Side-chain swaps in an antibody Fv against a gammaproteobacterial cytoplasmic protein

The target was a cytoplasmic protein from Gammaproteobacteria, possibly a single domain of it: MNQQELLEAINQTMPFGKYKGRKLLDLPEPYLVWFHRQGFPDSKLGRQLALMYEVKLNGLEGMLRQGLKD

The starting Fv, numbered sequentially along each chain, was: VH: EVQLVESGGGLVQPGGSLRLSCAASGFTYDSLSTHWVRQAPGKGLEWVAVIHTYLGLTAYADSVKGRFTISADTSKNTAYLQMNSLRAEDTAVYYCARISRSSKGALGYWGQGTLVTVSS VL: DIQMTQSPSSLSASVGDRVTITCRASQDISDKLAWYQQKPGKAPKLLIYSASSLQSGVPSRFSGSGSGTDFTLTISSLQPEDFATYYCQQKYLVPWTFGQGTKVEIK

Every structure and effect reported here came from computational prediction, and none was measured.

The first candidate changed heavy-chain leucine 57 to serine and light-chain leucine 93 to serine, and its predicted grip was looser than that of the starting baseline. The heavy-chain leucine, in CDR-H2, had rested on target Leu6, Met63 and Leu64, and the light-chain one, in CDR-L3, on target Arg65. Serine offers little nonpolar surface, but the complex could not be modelled reliably enough to show what happened.

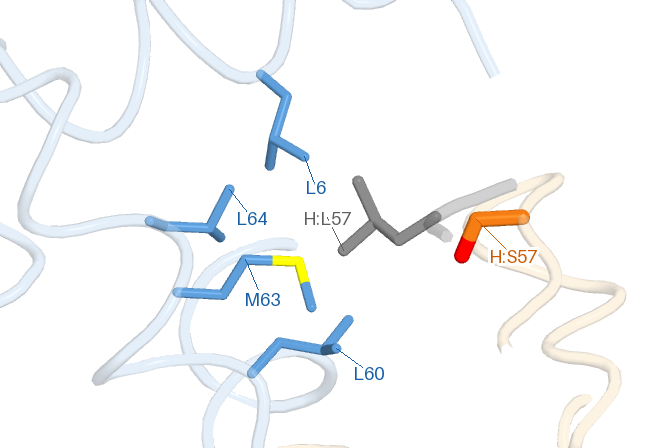
Heavy-chain leucine 57 to serine near target Leu6, Met63 and Leu64, with the old side chain gray, the new one orange and target residues blue. Dashes in these pictures mark polar contacts in a single prediction; some don't hold up in repeat predictions, and the text doesn't count them.

Judged against the baseline, heavy-chain tyrosine 29 to phenylalanine with heavy-chain valine 50 to alanine left predicted binding about the same. Lacking a hydroxyl, Phe29 in CDR-H1 gave up the hydrogen bond to target Glu54, while Ala50 only grazed target Met63, which valine had covered. Other hydrogen bonds to target Glu54 and Asn58 vanished, and heavy-chain Leu32 met Asn58. The contacts did not explain why the losses cost so little.

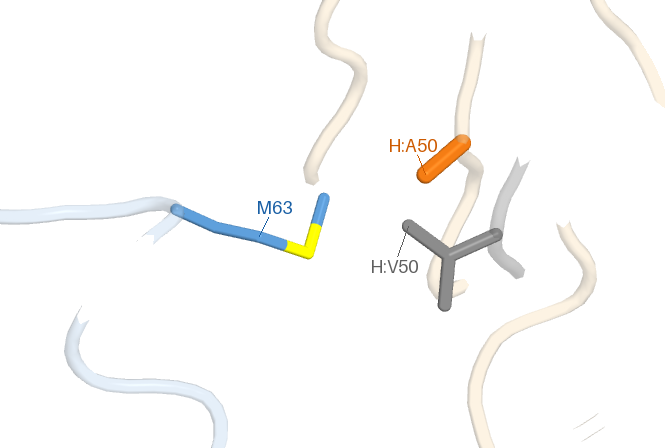
Heavy-chain valine 50 to alanine beside target Met63.

When heavy-chain leucine 57 to arginine and light-chain tyrosine 92 to arginine were introduced, predicted binding weakened. Arg57 still reached target Leu6 and Met63 but missed Leu64. Tyr92 had lain against target Arg65 and bonded to it through the backbone, whereas Arg92 merely brushed target Gly62. Repulsion between the arginines may have contributed, as may lost heavy-chain hydrogen bonds to target Asn58.

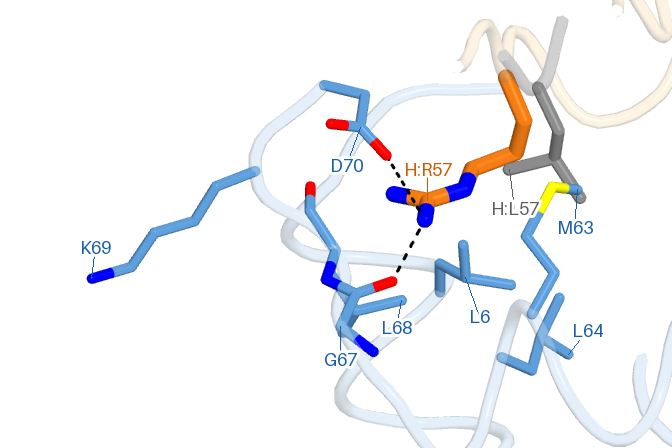
Heavy-chain leucine 57 to arginine with target Leu6, Met63, Leu64 and residues Gly67 to Asp70.

With heavy-chain leucine 57 to serine alone, the modelled grip was far looser than the baseline's. No dependable pose emerged. In the starting design, the leucine's cover over target Leu6, Met63 and Leu64 appeared to be support that a small polar residue could not replace unaided.

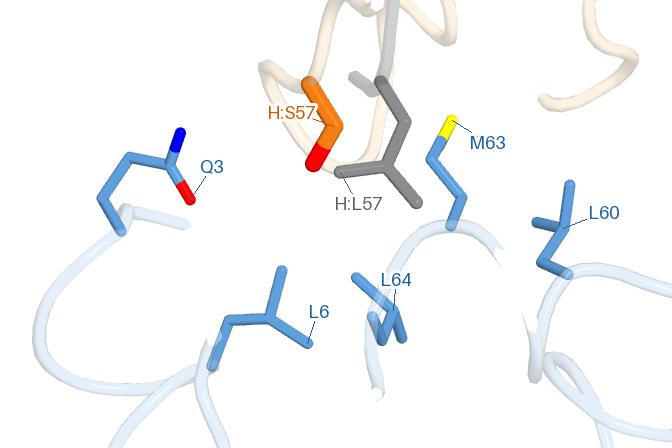
Heavy-chain leucine 57 to serine among target Gln3, Leu6, Leu60, Met63 and Leu64.

Relative to the baseline, light-chain leucine 93 to tryptophan with light-chain valine 94 to threonine conferred essentially no change in predicted binding. Trp93 left target Arg65 for Gly62 and Gln66. Thr94 kept valine's contact with target Met63 but exchanged a backbone hydrogen bond with Gly62 for bonds to Gln66. The gains and losses in CDR-L3 seemed to cancel.

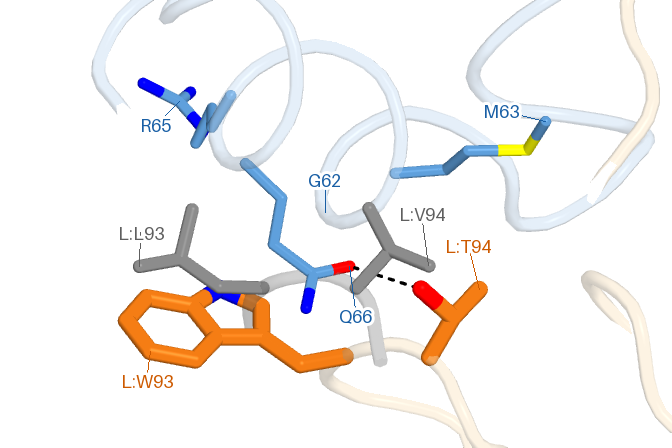
Light-chain leucine 93 to tryptophan and valine 94 to threonine near target Gly62, Met63, Arg65 and Gln66.

When heavy-chain serine 31 to glutamate was introduced, computed binding stayed about the same. The serine had hydrogen-bonded to target Glu54, and the glutamate put a second negative charge beside it. This normally unfavorable exchange carried no clear penalty, suggesting that the bond contributed little.

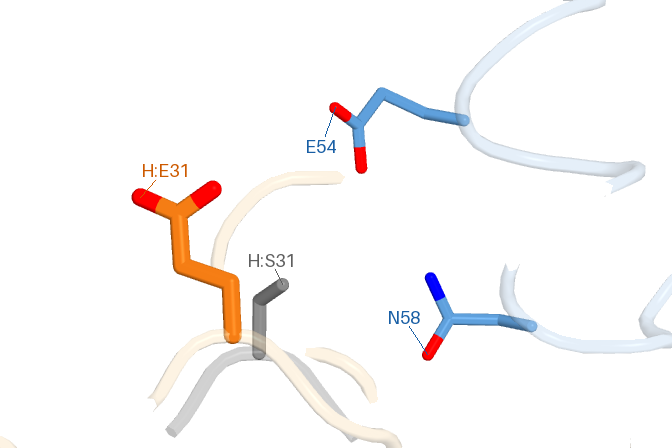
Heavy-chain serine 31 to glutamate near target Glu54 and Asn58.

The candidate with heavy-chain histidine 52 to asparagine had a tighter predicted grip and became the baseline. Asn52, in CDR-H2, retained the hydrogen bond to target Asn58 and the contact with Leu60, but no longer pressed against Asn58. Heavy-chain Val50 also lost touch with target Met63. The smaller amide may have made the bond with less crowding, though no added contact accounted for the gain.

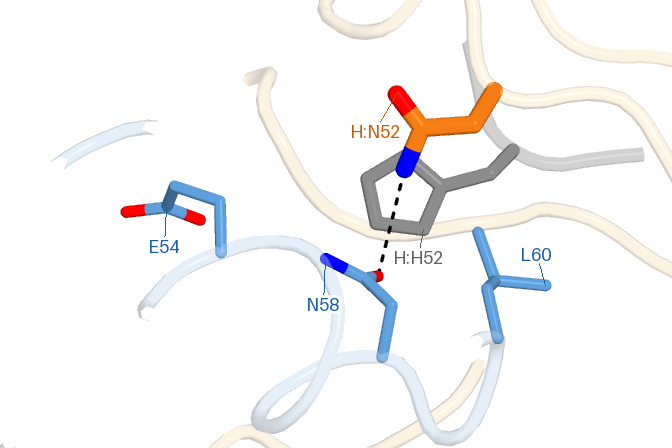
Heavy-chain histidine 52 to asparagine near target Glu54, Asn58 and Leu60.

Judged against this baseline, heavy-chain leucine 57 to serine with light-chain tryptophan 96 to phenylalanine improved predicted binding, and both swaps were carried forward. Ser57 only skimmed target Gln3, Leu6 and Met63. In CDR-L3, the smaller Phe96 lay on target Gly62 and Met63, where tryptophan had been touching Leu60. Heavy-chain Val50 and Asn52 closed on target Met63 and heavy-chain Tyr54 reached target Leu51, although hydrogen bonds from CDR-H1 to target Asn58 were lost. Since Ser57 alone had fared badly, its effect apparently depended on heavy-chain Asn52, light-chain Phe96 or both, perhaps through this repacking.

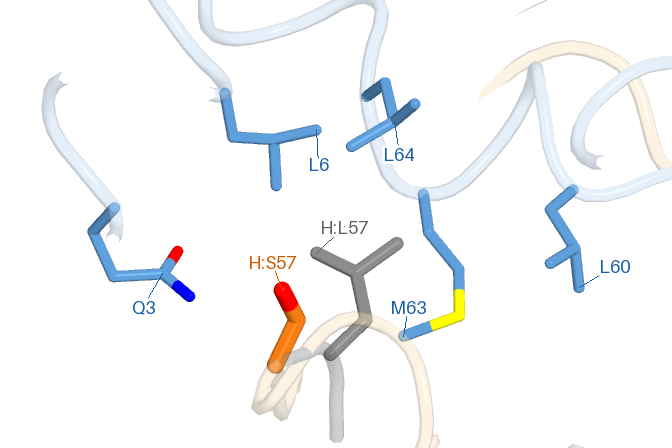
Heavy-chain leucine 57 to serine with target Gln3, Leu6, Leu60, Met63 and Leu64.

When heavy-chain tyrosine 29 to serine and light-chain lysine 32 to glutamate were introduced, predicted binding improved, making this candidate the baseline. Neither the tyrosine nor the serine held a lasting target contact. In CDR-L1, Lys32 had hovered near target Glu61 and Arg65, and Glu32 formed a salt bridge with Arg65 despite the nearby negative charge of Glu61. The bridge was a plausible cause, but neither swap was tested alone.

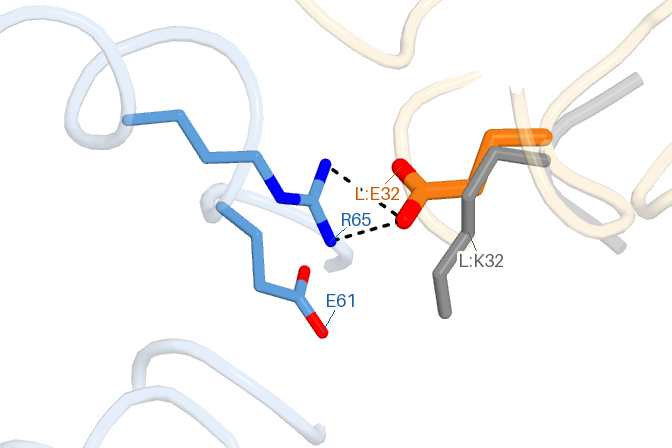
Light-chain lysine 32 to glutamate beside target Glu61 and Arg65.

With heavy-chain serine 33 to leucine and heavy-chain glycine 56 to serine, the predicted grip was much looser than the baseline's. Leu33 pressed on target Leu60 and Met63, which serine had scarcely reached. Ser56 lost glycine's backbone hydrogen bond to target Gln3, and heavy-chain Ser31 and Tyr54 let go of target Glu54. Either added bulk or a less adaptable CDR-H2 backbone could have unsettled the fit.

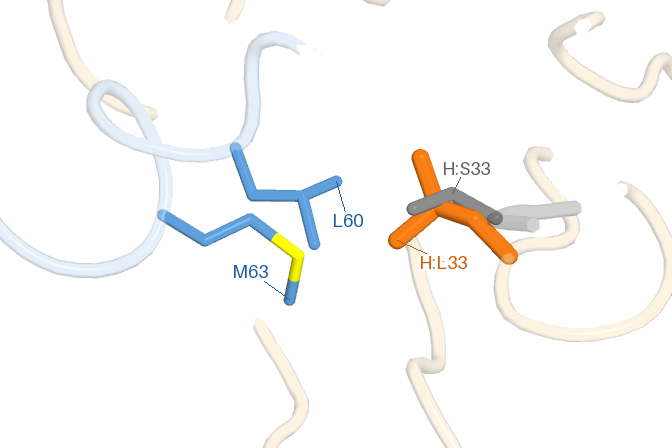
Heavy-chain serine 33 to leucine beside target Leu60 and Met63.

Compared with the baseline, heavy-chain leucine 55 to phenylalanine diminished predicted binding. The leucine had nestled against target Leu6, Leu60 and Leu64, with its backbone bonded to Gln3. The ring kept most of this, but traded Leu64 for Leu51 and Val55. Heavy-chain Tyr54 lost target Leu51 and Glu54, and heavy-chain Ser31 lost its Glu54 bond, suggesting that the ring displaced its neighbors.

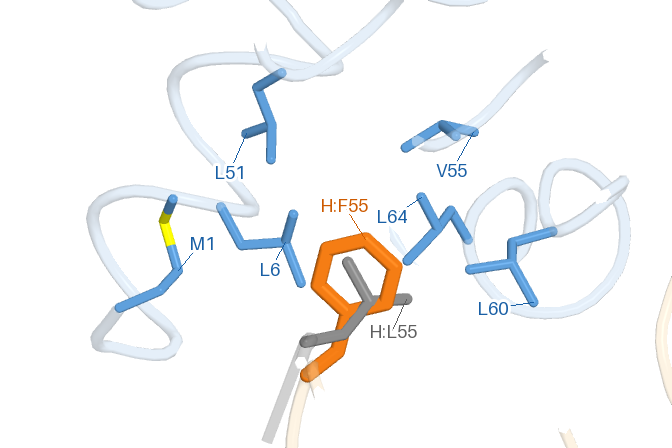
Heavy-chain leucine 55 to phenylalanine among target Leu6, Leu51, Val55, Leu60 and Leu64.

When heavy-chain serine 31 to glutamate and heavy-chain leucine 107 to methionine were introduced, predicted binding hardly moved. Glu31 again replaced a hydrogen bond to target Glu54 with neighboring like charges, and position 107 in CDR-H3 had no persistent target contact with either residue. Position 31 therefore looked tolerant in this baseline too.

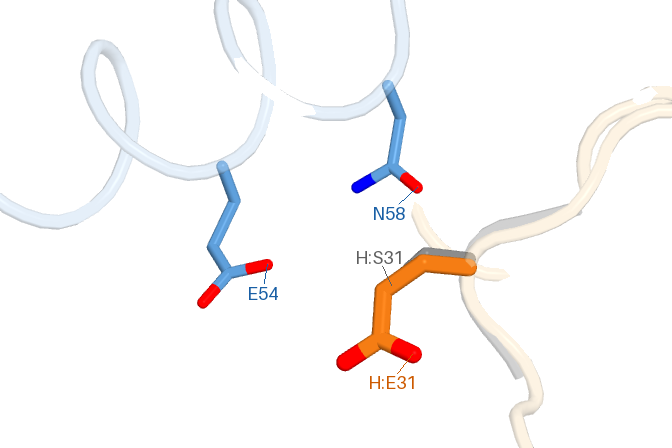
Heavy-chain serine 31 to glutamate beside target Glu54 and Asn58.

The candidate with heavy-chain serine 33 to arginine and heavy-chain leucine 55 to tyrosine had a far looser predicted grip. Its pose was too uncertain to read. The swaps put a long charged residue where serine had sat near target Leu60 and Met63, and a polar-tipped ring where leucine had met target Leu6, Leu60 and Leu64. Either could have suited this nonpolar surface poorly.

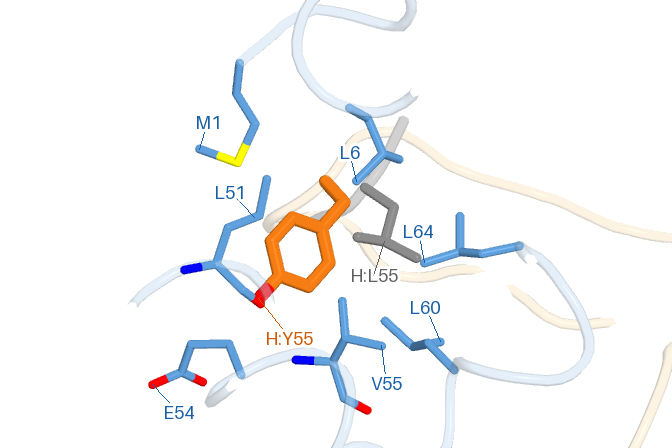
Heavy-chain leucine 55 to tyrosine among target Leu6, Leu51, Glu54, Val55, Leu60 and Leu64.

Judged against the baseline, heavy-chain valine 50 to tyrosine with light-chain glutamate 32 to glycine sharply diminished predicted binding. Tyr50 lay on target Leu60 instead of Met63, and Gly32 could not bridge to target Arg65. Heavy-chain Asn52 lost target Met63, and heavy-chain Leu55 lost target Gln3 and Leu60. Restored CDR-H1 hydrogen bonds to target Asn58 apparently could not offset the disturbed packing and missing charge pair.

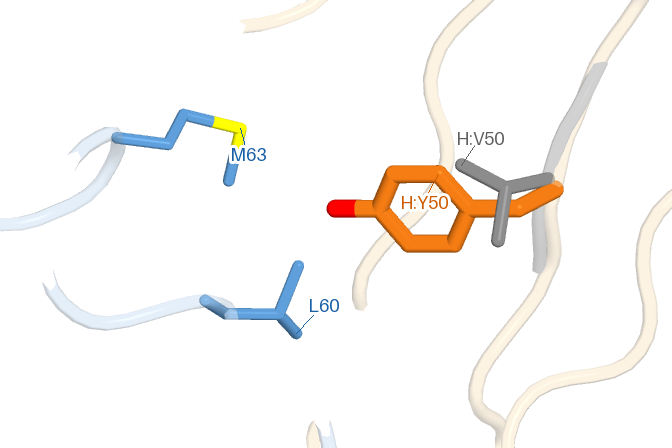
Heavy-chain valine 50 to tyrosine near target Leu60 and Met63, with the old binder laid onto the new pose.

When light-chain tyrosine 92 to aspartate and light-chain phenylalanine 96 to tyrosine were introduced, modelled binding weakened greatly. Asp92 kept the backbone bond to target Arg65 and replaced ring packing with a salt bridge. Tyr96 stayed on target Gly62, but hydrogen-bonded to the Met63 backbone instead of packing against that residue. Heavy-chain Leu55 and Gly56 both released target Gln3. The new polar contacts seemed poor substitutes for those lost.

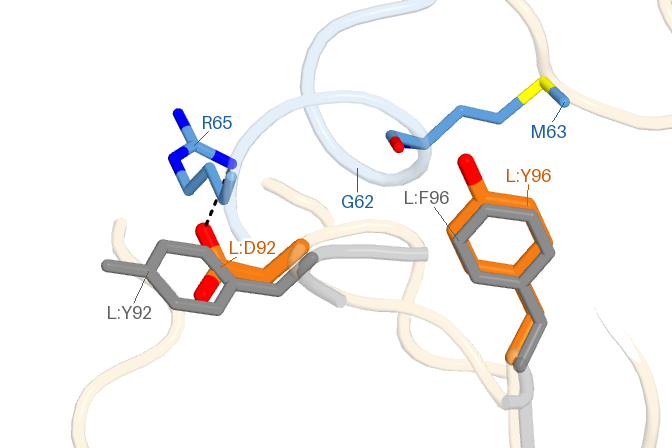
Light-chain tyrosine 92 to aspartate and phenylalanine 96 to tyrosine near target Gly62, Met63 and Arg65.

With heavy-chain leucine 55 to tryptophan and heavy-chain arginine 101 to lysine, the computed grip was much looser than before. Trp55 added target Leu51 and Val55 to leucine's nonpolar partners, but the backbone bonds to target Gln3 disappeared. In CDR-H3, Arg101 had formed a salt bridge with target Glu54, leaned on Leu57 and hydrogen-bonded to Asn58. Lys101 only brushed the latter two, so positive charge alone did not appear to reproduce arginine's reach and bonding.

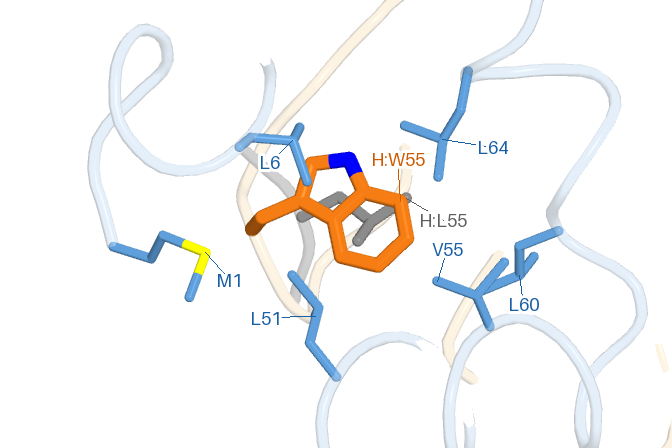
Heavy-chain leucine 55 to tryptophan among target Leu6, Leu51, Val55, Leu60 and Leu64.

Relative to the baseline, heavy-chain glycine 105 to asparagine greatly diminished predicted binding. The glycine, in CDR-H3, had made a backbone-to-backbone hydrogen bond with target Asn58. Asn105 lost it and rested on target Gly59, while heavy-chain Ser31 lost its bond to target Glu54. A side chain here probably kept the two backbones apart.

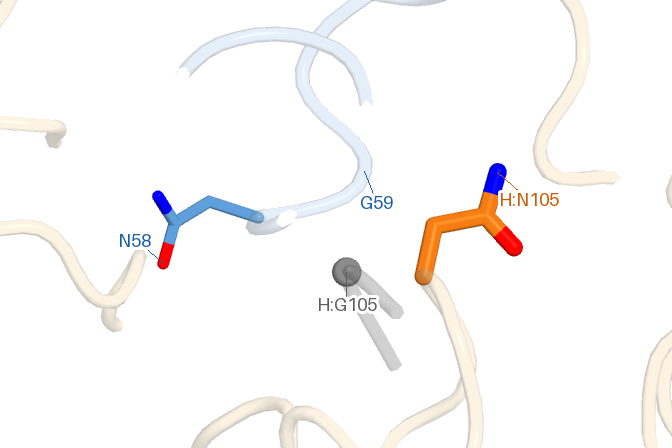
Heavy-chain glycine 105 to asparagine beside target Asn58 and Gly59.

When heavy-chain arginine 101 to glutamine and heavy-chain glycine 105 to leucine were introduced, predicted binding weakened severely. Neutral Gln101 lost the links to target Glu54 and Asn58 and scarcely reached Leu57. Leu105, like asparagine there, sat on target Gly59 without the backbone bond to Asn58. Extra packing on target Leu60 and Met63 elsewhere did not appear to compensate.

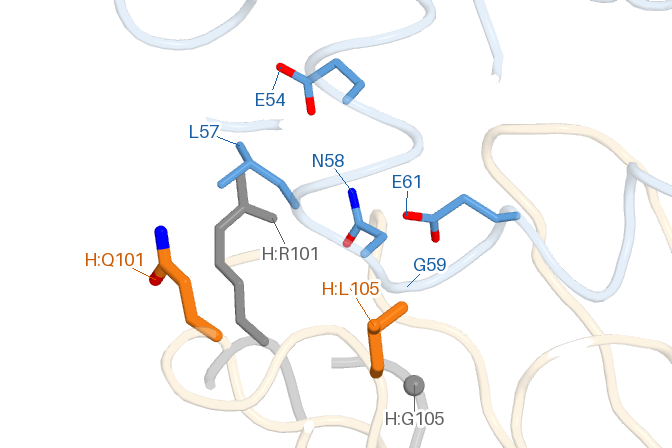
Heavy-chain arginine 101 to glutamine and glycine 105 to leucine near target Glu54, Leu57, Asn58 and Gly59.

The best design carried heavy-chain Ser29, Asn52 and Ser57 with light-chain Glu32 and Phe96. Its interface was modelled with confidence, and it was predicted to bind far better than the start: VH: EVQLVESGGGLVQPGGSLRLSCAASGFTSDSLSTHWVRQAPGKGLEWVAVINTYLGSTAYADSVKGRFTISADTSKNTAYLQMNSLRAEDTAVYYCARISRSSKGALGYWGQGTLVTVSS VL: DIQMTQSPSSLSASVGDRVTITCRASQDISDELAWYQQKPGKAPKLLIYSASSLQSGVPSRFSGSGSGTDFTLTISSLQPEDFATYYCQQKYLVPFTFGQGTKVEIK

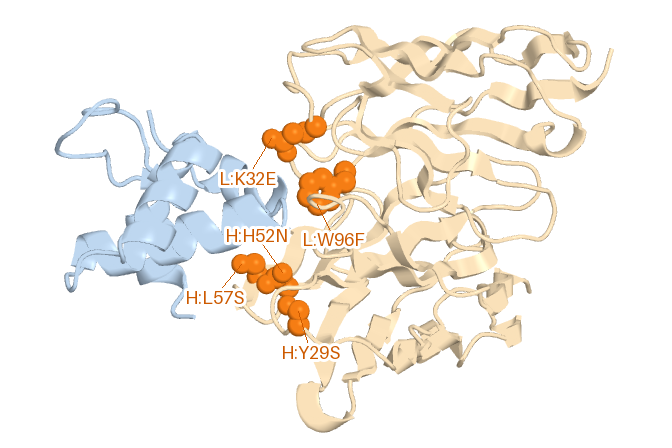
The final complex, with the target pale blue, the binder pale orange and side chains that differ from the start as orange spheres.

Overall, the predictions favored modestly sized residues on the target's nonpolar surface. Heavy-chain Leu55 covered target Leu6, Leu60 and Leu64, while heavy-chain Val50 and Asn52 and light-chain Phe96 surrounded target Met63. Heavy-chain Ser57 was favored only alongside Asn52 and Phe96.

Around that patch, the favored design paired heavy-chain Arg101 with target Glu54 and Asn58, and placed light-chain Glu32 and the ring of light-chain Tyr92 against target Arg65. Heavy-chain Tyr54 on target Leu51 and Glu54, and an untested salt bridge from heavy-chain Lys104 to target Glu29, added to the interface. Glycines at heavy-chain 105 and 56 allowed backbone bonds to target Asn58 and Gln3, respectively.

The predictions argued most directly against a side chain at heavy-chain 105 or an aromatic ring at heavy-chain 55. On evidence from paired swaps only, they also disfavored bulk at heavy-chain 33 and 50, replacing heavy-chain Gly56 or Arg101, charge at light-chain 92 and a hydroxyl on the ring at light-chain 96.